The target is hydrogenase 3 maturation endopeptidase HyCI from Synergistota.

Target sequence: MRHTVLWCVGNPLLQDDGAGPALFTILEGAAPEQLRVVNCETTPENFIAPLTRAIRNDSVHLLIVDAAEMGLPGGAVRRMRLDEFAGVAFGTHGIPLPMLLAPLLQELEVTVLGIQPARRGFGDSLSPEVSLAVDTLAPLLLEGRWNEVKAYQENCSPR

Starting minibinder sequence: NAFHRILRENYEDFRNSGDEADRRYAEMLREALDVEDEETAYELWVRALRQWLDARDRERRRRRR

Structure prediction before any mutation:
């Protein structure tokens, strides 16, 4: 049995950077047994200890939902490797996710689902584009269908 | 500093485990908690974690028999 841990990353007070926490709100209480949903918000480093314990006993797939500056229309969602995410990471505080996870990568399968922000700045609500992306992504994750998310293509770089 | 917080939380989470490898990991983290330099603290965490993972891999090989 594969255990999937979903890290919902982002700042709920910075408009579209709050996409991860907004997704958590939809998923909590609804997630199936094999999908553990975690509301990391801006401090994913606080969840390294539970993640370390999880890999001791089981094979773990870490899914991460976070904002990504991909040069795409707001609300676009892409599936990427952690090393691809390093080049498009957006609005991070503290330790960058690639650095935080580097010591565990031999033990983890990691998939990042990046959401392109449409709006930036203070605010506790999502843009319509990102809100729709979150609402569309939630049922896909509950059904284990994250591999259907379009793969990130590096030659679509921002600019 | 964020690495000090990681060290602290991992130390507290593993220090009272019934598993010796977990306790050894915590002990290595205790030594690192006094380090102020962020890059040095990160390197110490990586070293401690690697040794913990090696112990887990040795245990898994024994159990497969």
């Amino acid at each position: 049995m594969r255990h999937t841990v979903l890290w919902c990353v982002g700042n709920p007070l910075l408009q579209d950077d709050g996409a991860g926490p907004a997704l958590f709100t939809i998923l909590e209480g609804a997630a199936p047994e094999q999908l553990r949903v975690v509301n990391c918000e801006t401090t994913p480093e606080n969840f390294i200890a539970p993640l370390t314990r999880a890999i001791r006993n089981d094979s773990v797939h870490l899914l991460i939902v976070d904002a990504a500056e991909m040069g795409l229309p707001g609300g676009a969602v892409r599936r990427m490797r952690l090393d691809e995410f390093a080049g498009v990471a957006f609005g991070t505080h503290g330790i960058p996710l690639p650095m935080l996870l580097a010591p565990l990568l031999q033990e983890l399968e990691v998939t990042v689902l990046g959401i392109q922000p449409a709006r930036r700045g203070f605010g506790d609500s999502l843009s319509p584009e990102v809100s729709l992306a979150v609402d569309t992504l939630a049922p896909l994750l509950l059904e284990g269908r994250w591999n259907e998310v379009k793969a990130y293509q590096e030659n679509c770089s921002p600019r | 500093n964020a690495f000090h917080r990681i060290l602290r939380e991992n130390y507290e989470d593993f220090r009272n485990s019934g598993d010796e490898a977990d306790r050894r990991y915590a002990e290595m983290l205790r030594e690192a908690l006094d380090v102020e330099d962020e890059e040095t603290a990160y390197e110490l965490w990586v070293r401690a974690l690697r040794q913990w993972l090696d112990a887990r891999d040795r245990e898994r090989r024994r159990r497969r028999r």

All structures and binding effects described here are computed predictions, not measurements.

Step 1 is I6->V, in binder helix 1, where the isoleucine rests against target E45 and I95. The mutation is classed as affinity-enhancing in the prediction and becomes the reference. Valine keeps the contact with target E45 but loses I95, and binder E9 eases off target N46. A smaller branched side chain may let the helix settle better, though the lost contacts do not themselves explain a gain.

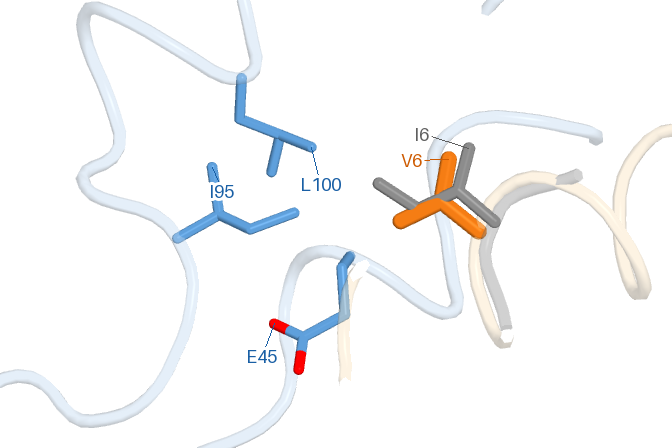
I6->V beside target E45, I95 and L100, with the old side chain gray, the new one orange and target residues blue. Throughout, dashed lines are the polar contacts of just the one model drawn; the text counts only contacts that most of the models share.

Step 2, F14->H, replaces a helix 1 phenylalanine that lies against target T52 and R53. The predicted verdict is strongly destabilizing for binding, and F14 stays. The variant cannot be placed reliably on the target. Histidine is smaller and more polar, so it probably covers the threonine methyl and the arginine's aliphatic stem less well.

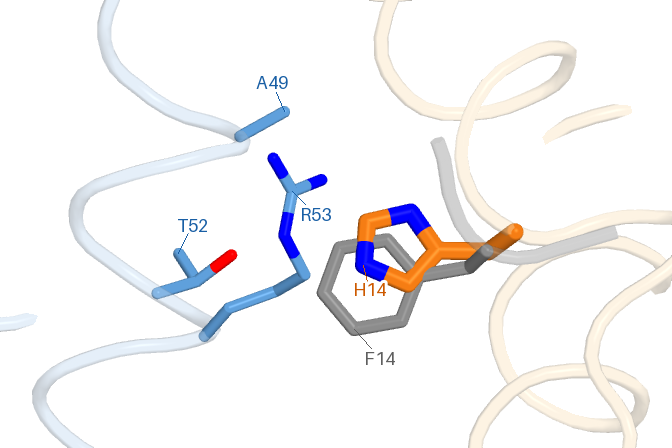
F14->H with target A49, T52 and R53.

Step 3 combines F14->Y + A21->G + L49->E. Binder F14 meets target T52 and R53, A21 in helix 2 has no lasting target contact, and L49 in helix 3 sits on target P103 and L104. With these mutations, the modelled complex is far weaker, and the reference is unchanged. No dependable binding geometry emerges. A carboxylate on a nonpolar patch is a plausible cause, but the added hydroxyl or a helix-loosening glycine could also contribute.

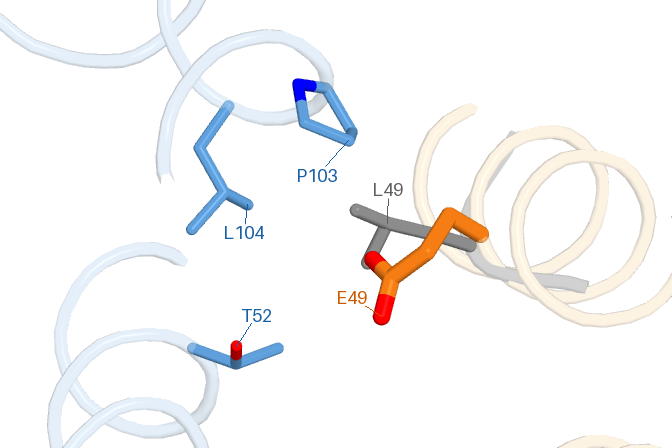
L49->E, overlaid on the earlier design's pose, with target T52, P103 and L104.

Step 4 is R60->Y, in helix 3, where the arginine hydrogen-bonds to the backbone of target R56. The prediction classes it as strongly affinity-reducing, so R60 is retained. The variant's position on the target is uncertain. A rigid ring probably cannot reach the backbone as the long, flexible arginine does.

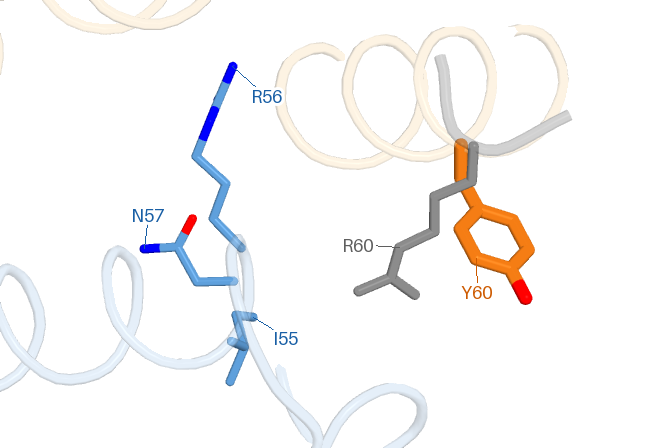
R60->Y near target I55, R56 and N57.

Step 5 pairs A2->I + Y42->F. Binder A2, in helix 1, only grazes target E45 and I95. Binder Y42, in helix 3, lies against target M99 and P103 and hydrogen-bonds to the M99 backbone. The computed verdict is strongly destabilizing for binding, and the pair is dropped. There is no reliable model of the complex. Losing the tyrosine hydroxyl may remove an anchor, although its effect cannot be separated from the extra bulk at binder position 2.

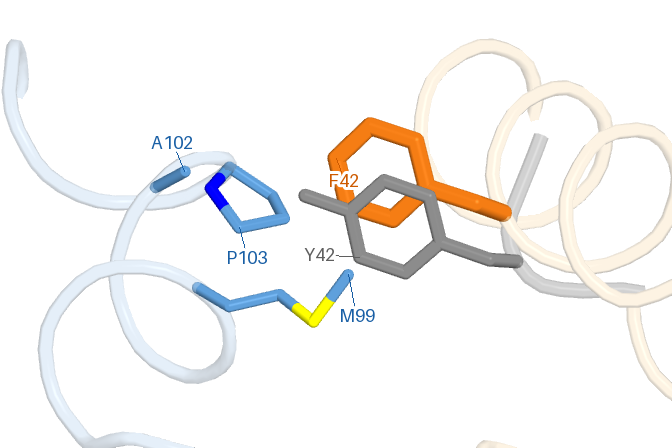
Y42->F with target M99, A102 and P103.

Step 6, N10->H, changes a helix 1 asparagine that touches target A49. When histidine is introduced, the predicted complex is weaker, and the reference stands. The ring contacts target I48 and A49 and hydrogen-bonds to T52. These added contacts do not explain the loss; one possibility is that partly burying a polar ring costs more than the bond returns.

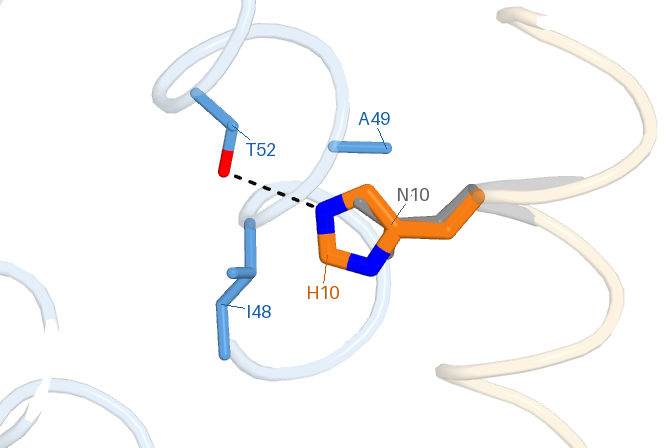
N10->H beside target I48, A49 and T52.

Step 7 is N10->Y + R56->Y. Binder N10 touches target A49. The binder's R56, in helix 3, lies against the target's own R56, hydrogen-bonds to the target I55 backbone and forms a salt bridge with target E107. The pair is predicted to be strongly affinity-reducing and is not kept. No clear bound arrangement is found. Either ring may be too bulky for its site, and the arginine's polar links may be missed.

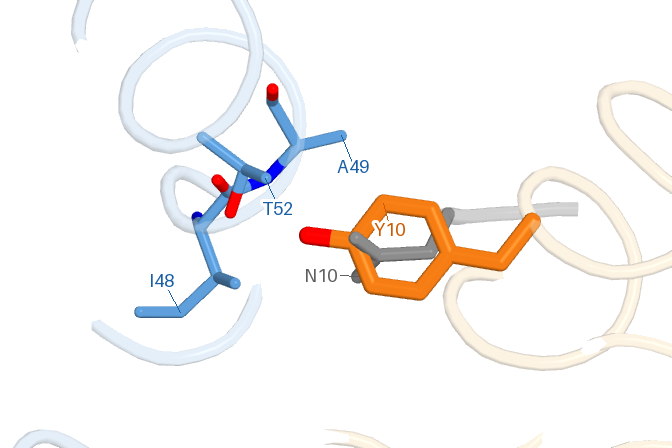
N10->Y with target I48, A49 and T52.

Step 8 makes N10->L + R56->I, replacing the same asparagine at target A49 and the same arginine at target I55, R56 and E107. The predicted verdict is stabilizing for binding, and the pair enters the reference. Leucine contacts target I48 and A49, while binder W45 leaves I48. Isoleucine keeps only the contact with target R56, but binder R60 takes over the bond to the target I55 backbone and the E107 salt bridge. Leucine plausibly suits the nonpolar patch while R60 covers for the missing arginine, though neither mutation is tested alone.

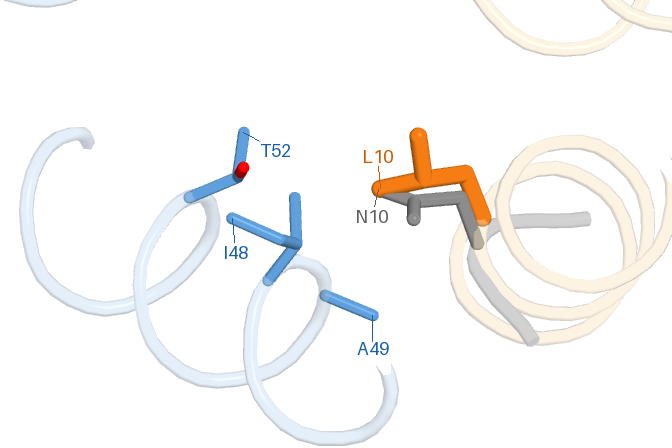
N10->L next to target I48, A49 and T52.

Step 9, Y42->V, removes the tyrosine that covers target M99 and P103 and bonds to the M99 backbone. With valine there, the complex is expected to be far weaker, so Y42 stays. The model finds no trustworthy placement. Valine is probably too short to cover this surface, and its side chain cannot make the hydrogen bond.

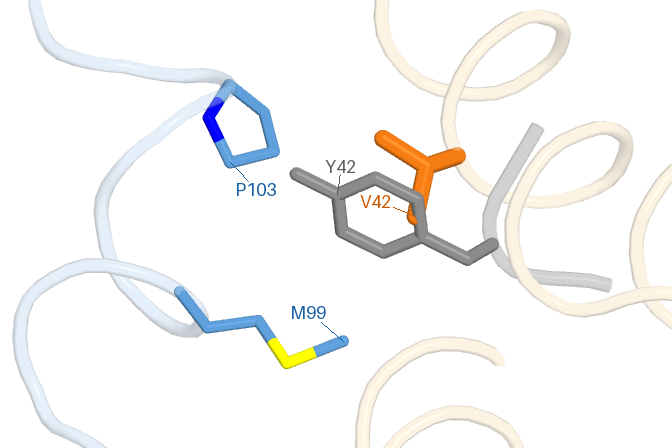
Y42->V with target M99 and P103.

Step 10 is E9->Y + Y42->L. Binder E9, in helix 1, brushes target N46 and A49, and binder Y42 holds its contacts with target M99 and P103. The computed classification is affinity-reducing, and neither mutation is kept. The new tyrosine rests on target N46, while leucine touches only target P103. Binder F3 gains target M99 and binder V6 gains target I95 and L100, but binder R60 loses its links to target I55 and E107. The binder seems to shift, with extra nonpolar contact failing to repay the lost polar anchors.

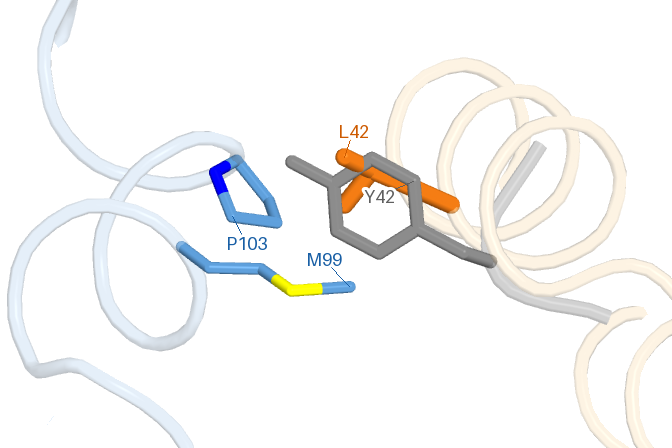
Y42->L beside target M99 and P103.

Step 11 combines A2->N + Y25->R. Binder A2 now sits against target I95, and Y25, in binder helix 2, has no consistent target contact. The modelled verdict is strongly destabilizing for binding, leaving the reference as it is. The bound geometry is unresolved. A polar amide may be a poor partner for the target isoleucine, or losing Y25 may disturb the binder's own fold.

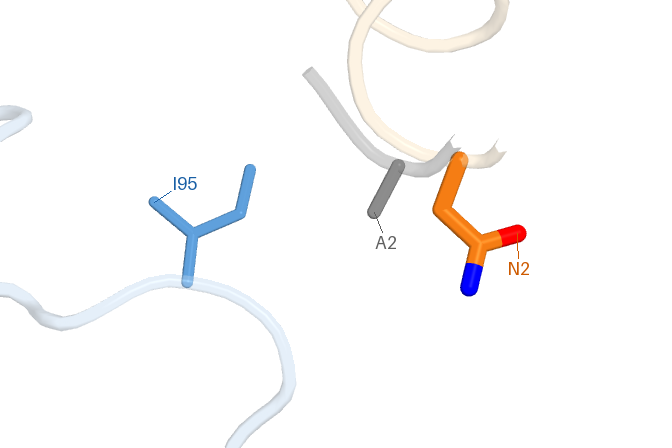
A2->N, overlaid on the earlier design's pose, with target I95.

Step 12 is W45->Y + R50->Q, both in helix 3. The tryptophan lies on target L100 and P103, and the arginine makes no persistent target contact. When both are introduced, the predicted complex is tighter, and this becomes the reference. Binder Y45 stays against target L100 and adds a hydrogen bond to its backbone, while binder Q50 just reaches target Q106. Binder A2 gains target E45, and binder E38 and Y42 gain target I95. The new backbone bond is a plausible reason, but the two mutations are not separated.

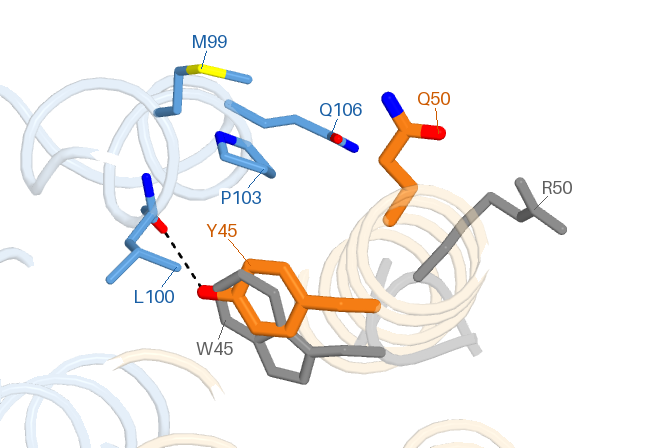
W45->Y + R50->Q with target M99, L100, P103 and Q106.

Step 13 makes L10->T + D13->E in helix 1. The leucine contacts target A49 and T52; the aspartate touches target A49 and R53 and forms a salt bridge with the latter. The pair is classed as affinity-reducing in the prediction and is set aside. Glutamate preserves the aspartate's contacts, but threonine only skims target A49, and binder V46 comes off target P103. The contacts point to lost nonpolar coverage at binder position 10 as the likelier cause.

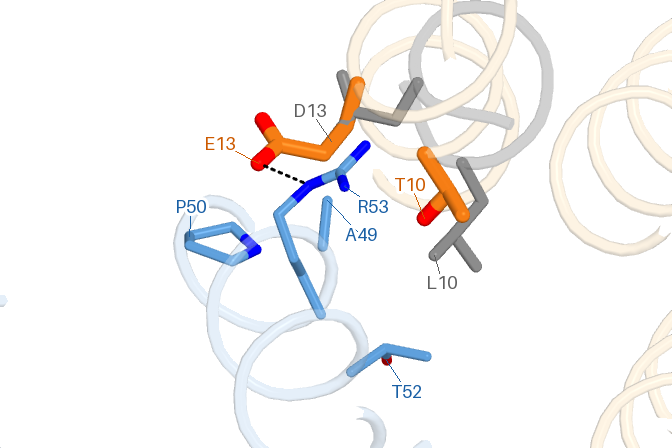
L10->T + D13->E with target A49, P50, T52 and R53.

Step 14 is Y42->I. In this reference the tyrosine touches target I95 and M99 and bonds to the M99 backbone. The predicted verdict is strongly destabilizing for binding, and Y42 remains. Isoleucine still meets target M99 but loses both I95 and the hydrogen bond. Taken with the other replacements here, this suggests that hydrophobicity is not enough and that tyrosine's reach and hydroxyl matter.

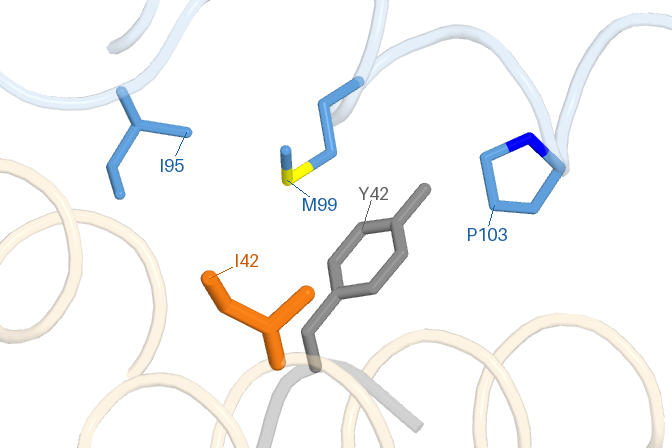
Y42->I near target I95, M99 and P103.

Step 15 pairs V46->H + D57->Y in helix 3. The valine sits on target P103, and the aspartate lies close to the like charge of target E107. With both in place, the computed complex is weaker, and the reference holds. Histidine keeps target P103, and tyrosine contacts and hydrogen-bonds to target E107. Binder A2 moves from target E45 to I95, binder V6 loses target I48, and binder E38 loses target I95. Any relief of repulsion may be outweighed by these shifts or by placing a polar ring on the proline.

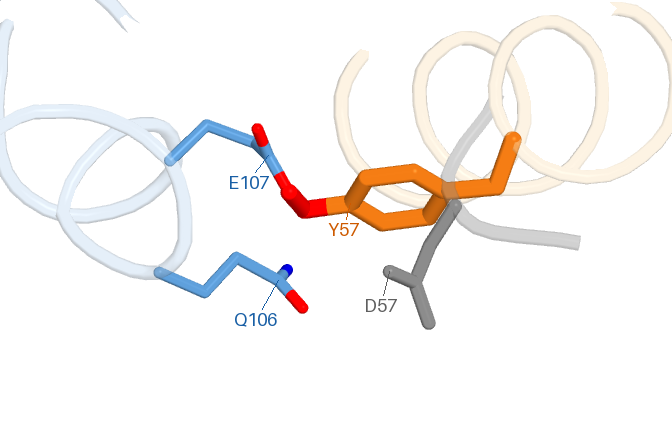
D57->Y with target Q106 and E107.

Step 16 is D13->E alone, at the aspartate that touches target A49 and pairs with target R53. Its predicted classification is affinity-enhancing, and it joins the reference. Glutamate keeps those contacts, including the salt bridge, and adds a backbone hydrogen bond with target R53. The longer side chain may allow a more comfortable pairing. This result also points to L10->T as the liability in step 13.

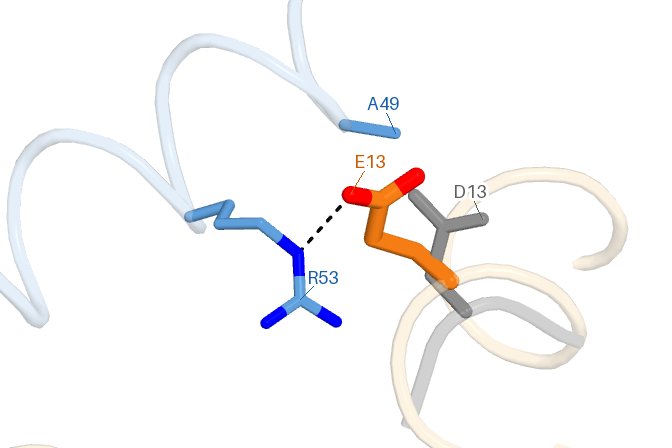
D13->E beside target A49 and R53.

Step 17, E9->D, shortens a helix 1 residue that has only glancing contact with target E45, N46 and A49. The computed verdict is stabilizing for binding, and the mutation is carried forward. Aspartate still brushes target N46 and A49 but no longer E45. Drawing a negative charge away from that glutamate may help, though such light contacts give little evidence.

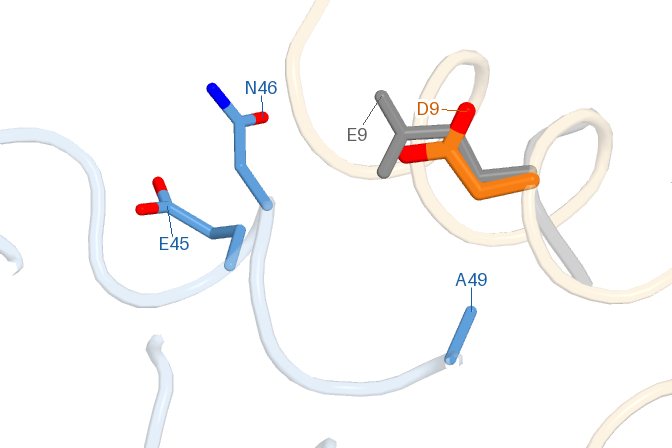
E9->D with target E45, N46 and A49.

Step 18 is W52->F, in helix 3, where the tryptophan lies against target T52 and R56. When phenylalanine is introduced, predicted binding is about the same, and the reference keeps W52. The smaller ring holds both contacts, binder L53 gains target L104, and binder R60 bonds to the target D58 backbone. Either aromatic ring appears sufficient here.

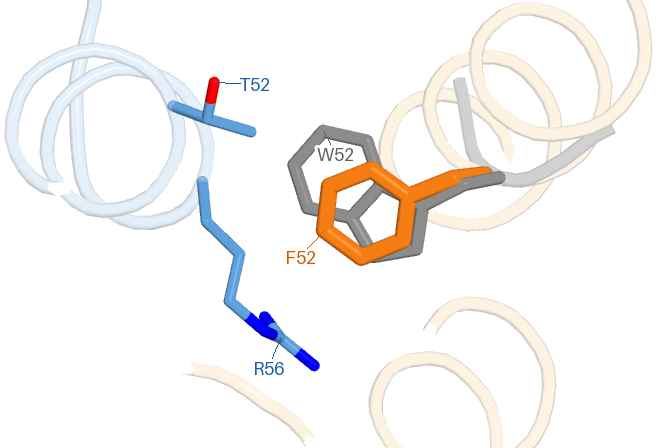
W52->F next to target T52 and R56.

Step 19 combines F3->I + D19->Q + L49->M. Binder F3, in helix 1, contacts target I95 and L100; binder D19, in a loop, touches target R56 and forms a salt bridge with it; and binder L49 sits on target P103 and L104. The set is predicted to be affinity-enhancing and becomes the reference. Isoleucine keeps target I95, glutamine touches target R56 without the salt bridge, and methionine adds target T52 to the leucine's contacts. Binder A2 gains target I95 as binder E38 and Y42 leave it, binder L10 gains target I48, and binder Y45 shifts its packing from target L100 to P103. Methionine may help by spanning two target helices, but no single mutation can be credited.

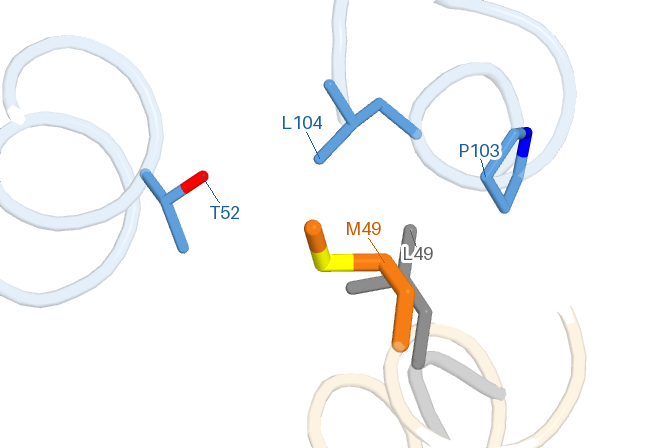
L49->M with target T52, P103 and L104.

The design from step 19 is the best overall and is predicted to bind far better than the start. It carries F3->I + I6->V + E9->D + N10->L + D13->E + D19->Q + W45->Y + L49->M + R50->Q + R56->I.

Final sequence: NAIHRVLRDLYEEFRNSGQEADRRYAEMLREALDVEDEETAYELYVRAMQQWLDAIDRERRRRRR

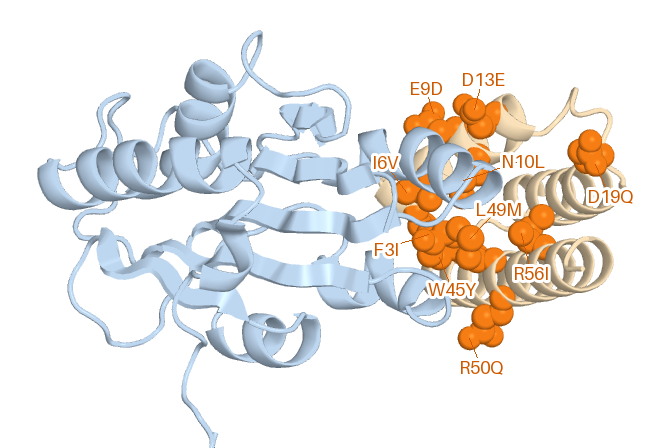
The whole final complex, with the target pale blue, the binder pale orange and side chains that differ from the start as orange spheres.

The predictions favor a binder whose helices 1 and 3 cover the target surface formed by I48, A49, T52, I95, M99, P103 and L104 with largely nonpolar side chains. On binder helix 1, that means alanine at 2, a hydrophobe at 3, a compact valine at 6, leucine at 10 and phenylalanine at 14. On helix 3, it means valine at 46, methionine or leucine at 49, and tryptophan or phenylalanine at 52. Tyrosines at binder positions 42 and 45 add hydrogen bonds to the target backbone at M99 and L100, with the evidence strongest for 42.

Around this core, the predictions favor glutamate at binder position 13 against target R53, the shorter aspartate at 9, and arginine at 60 to reach the target I55 backbone and E107 when binder position 56 is isoleucine. The final model also pairs binder R5 with target E45 and binder D22 and E59 with target R56, although no step tests these. The predictions argue against replacing binder Y42, putting histidine at 10 or 14, shrinking 10 to threonine, or placing tyrosine at 60. Charge at 49 and larger side chains at 2 also look unfavorable, but appear only alongside other mutations.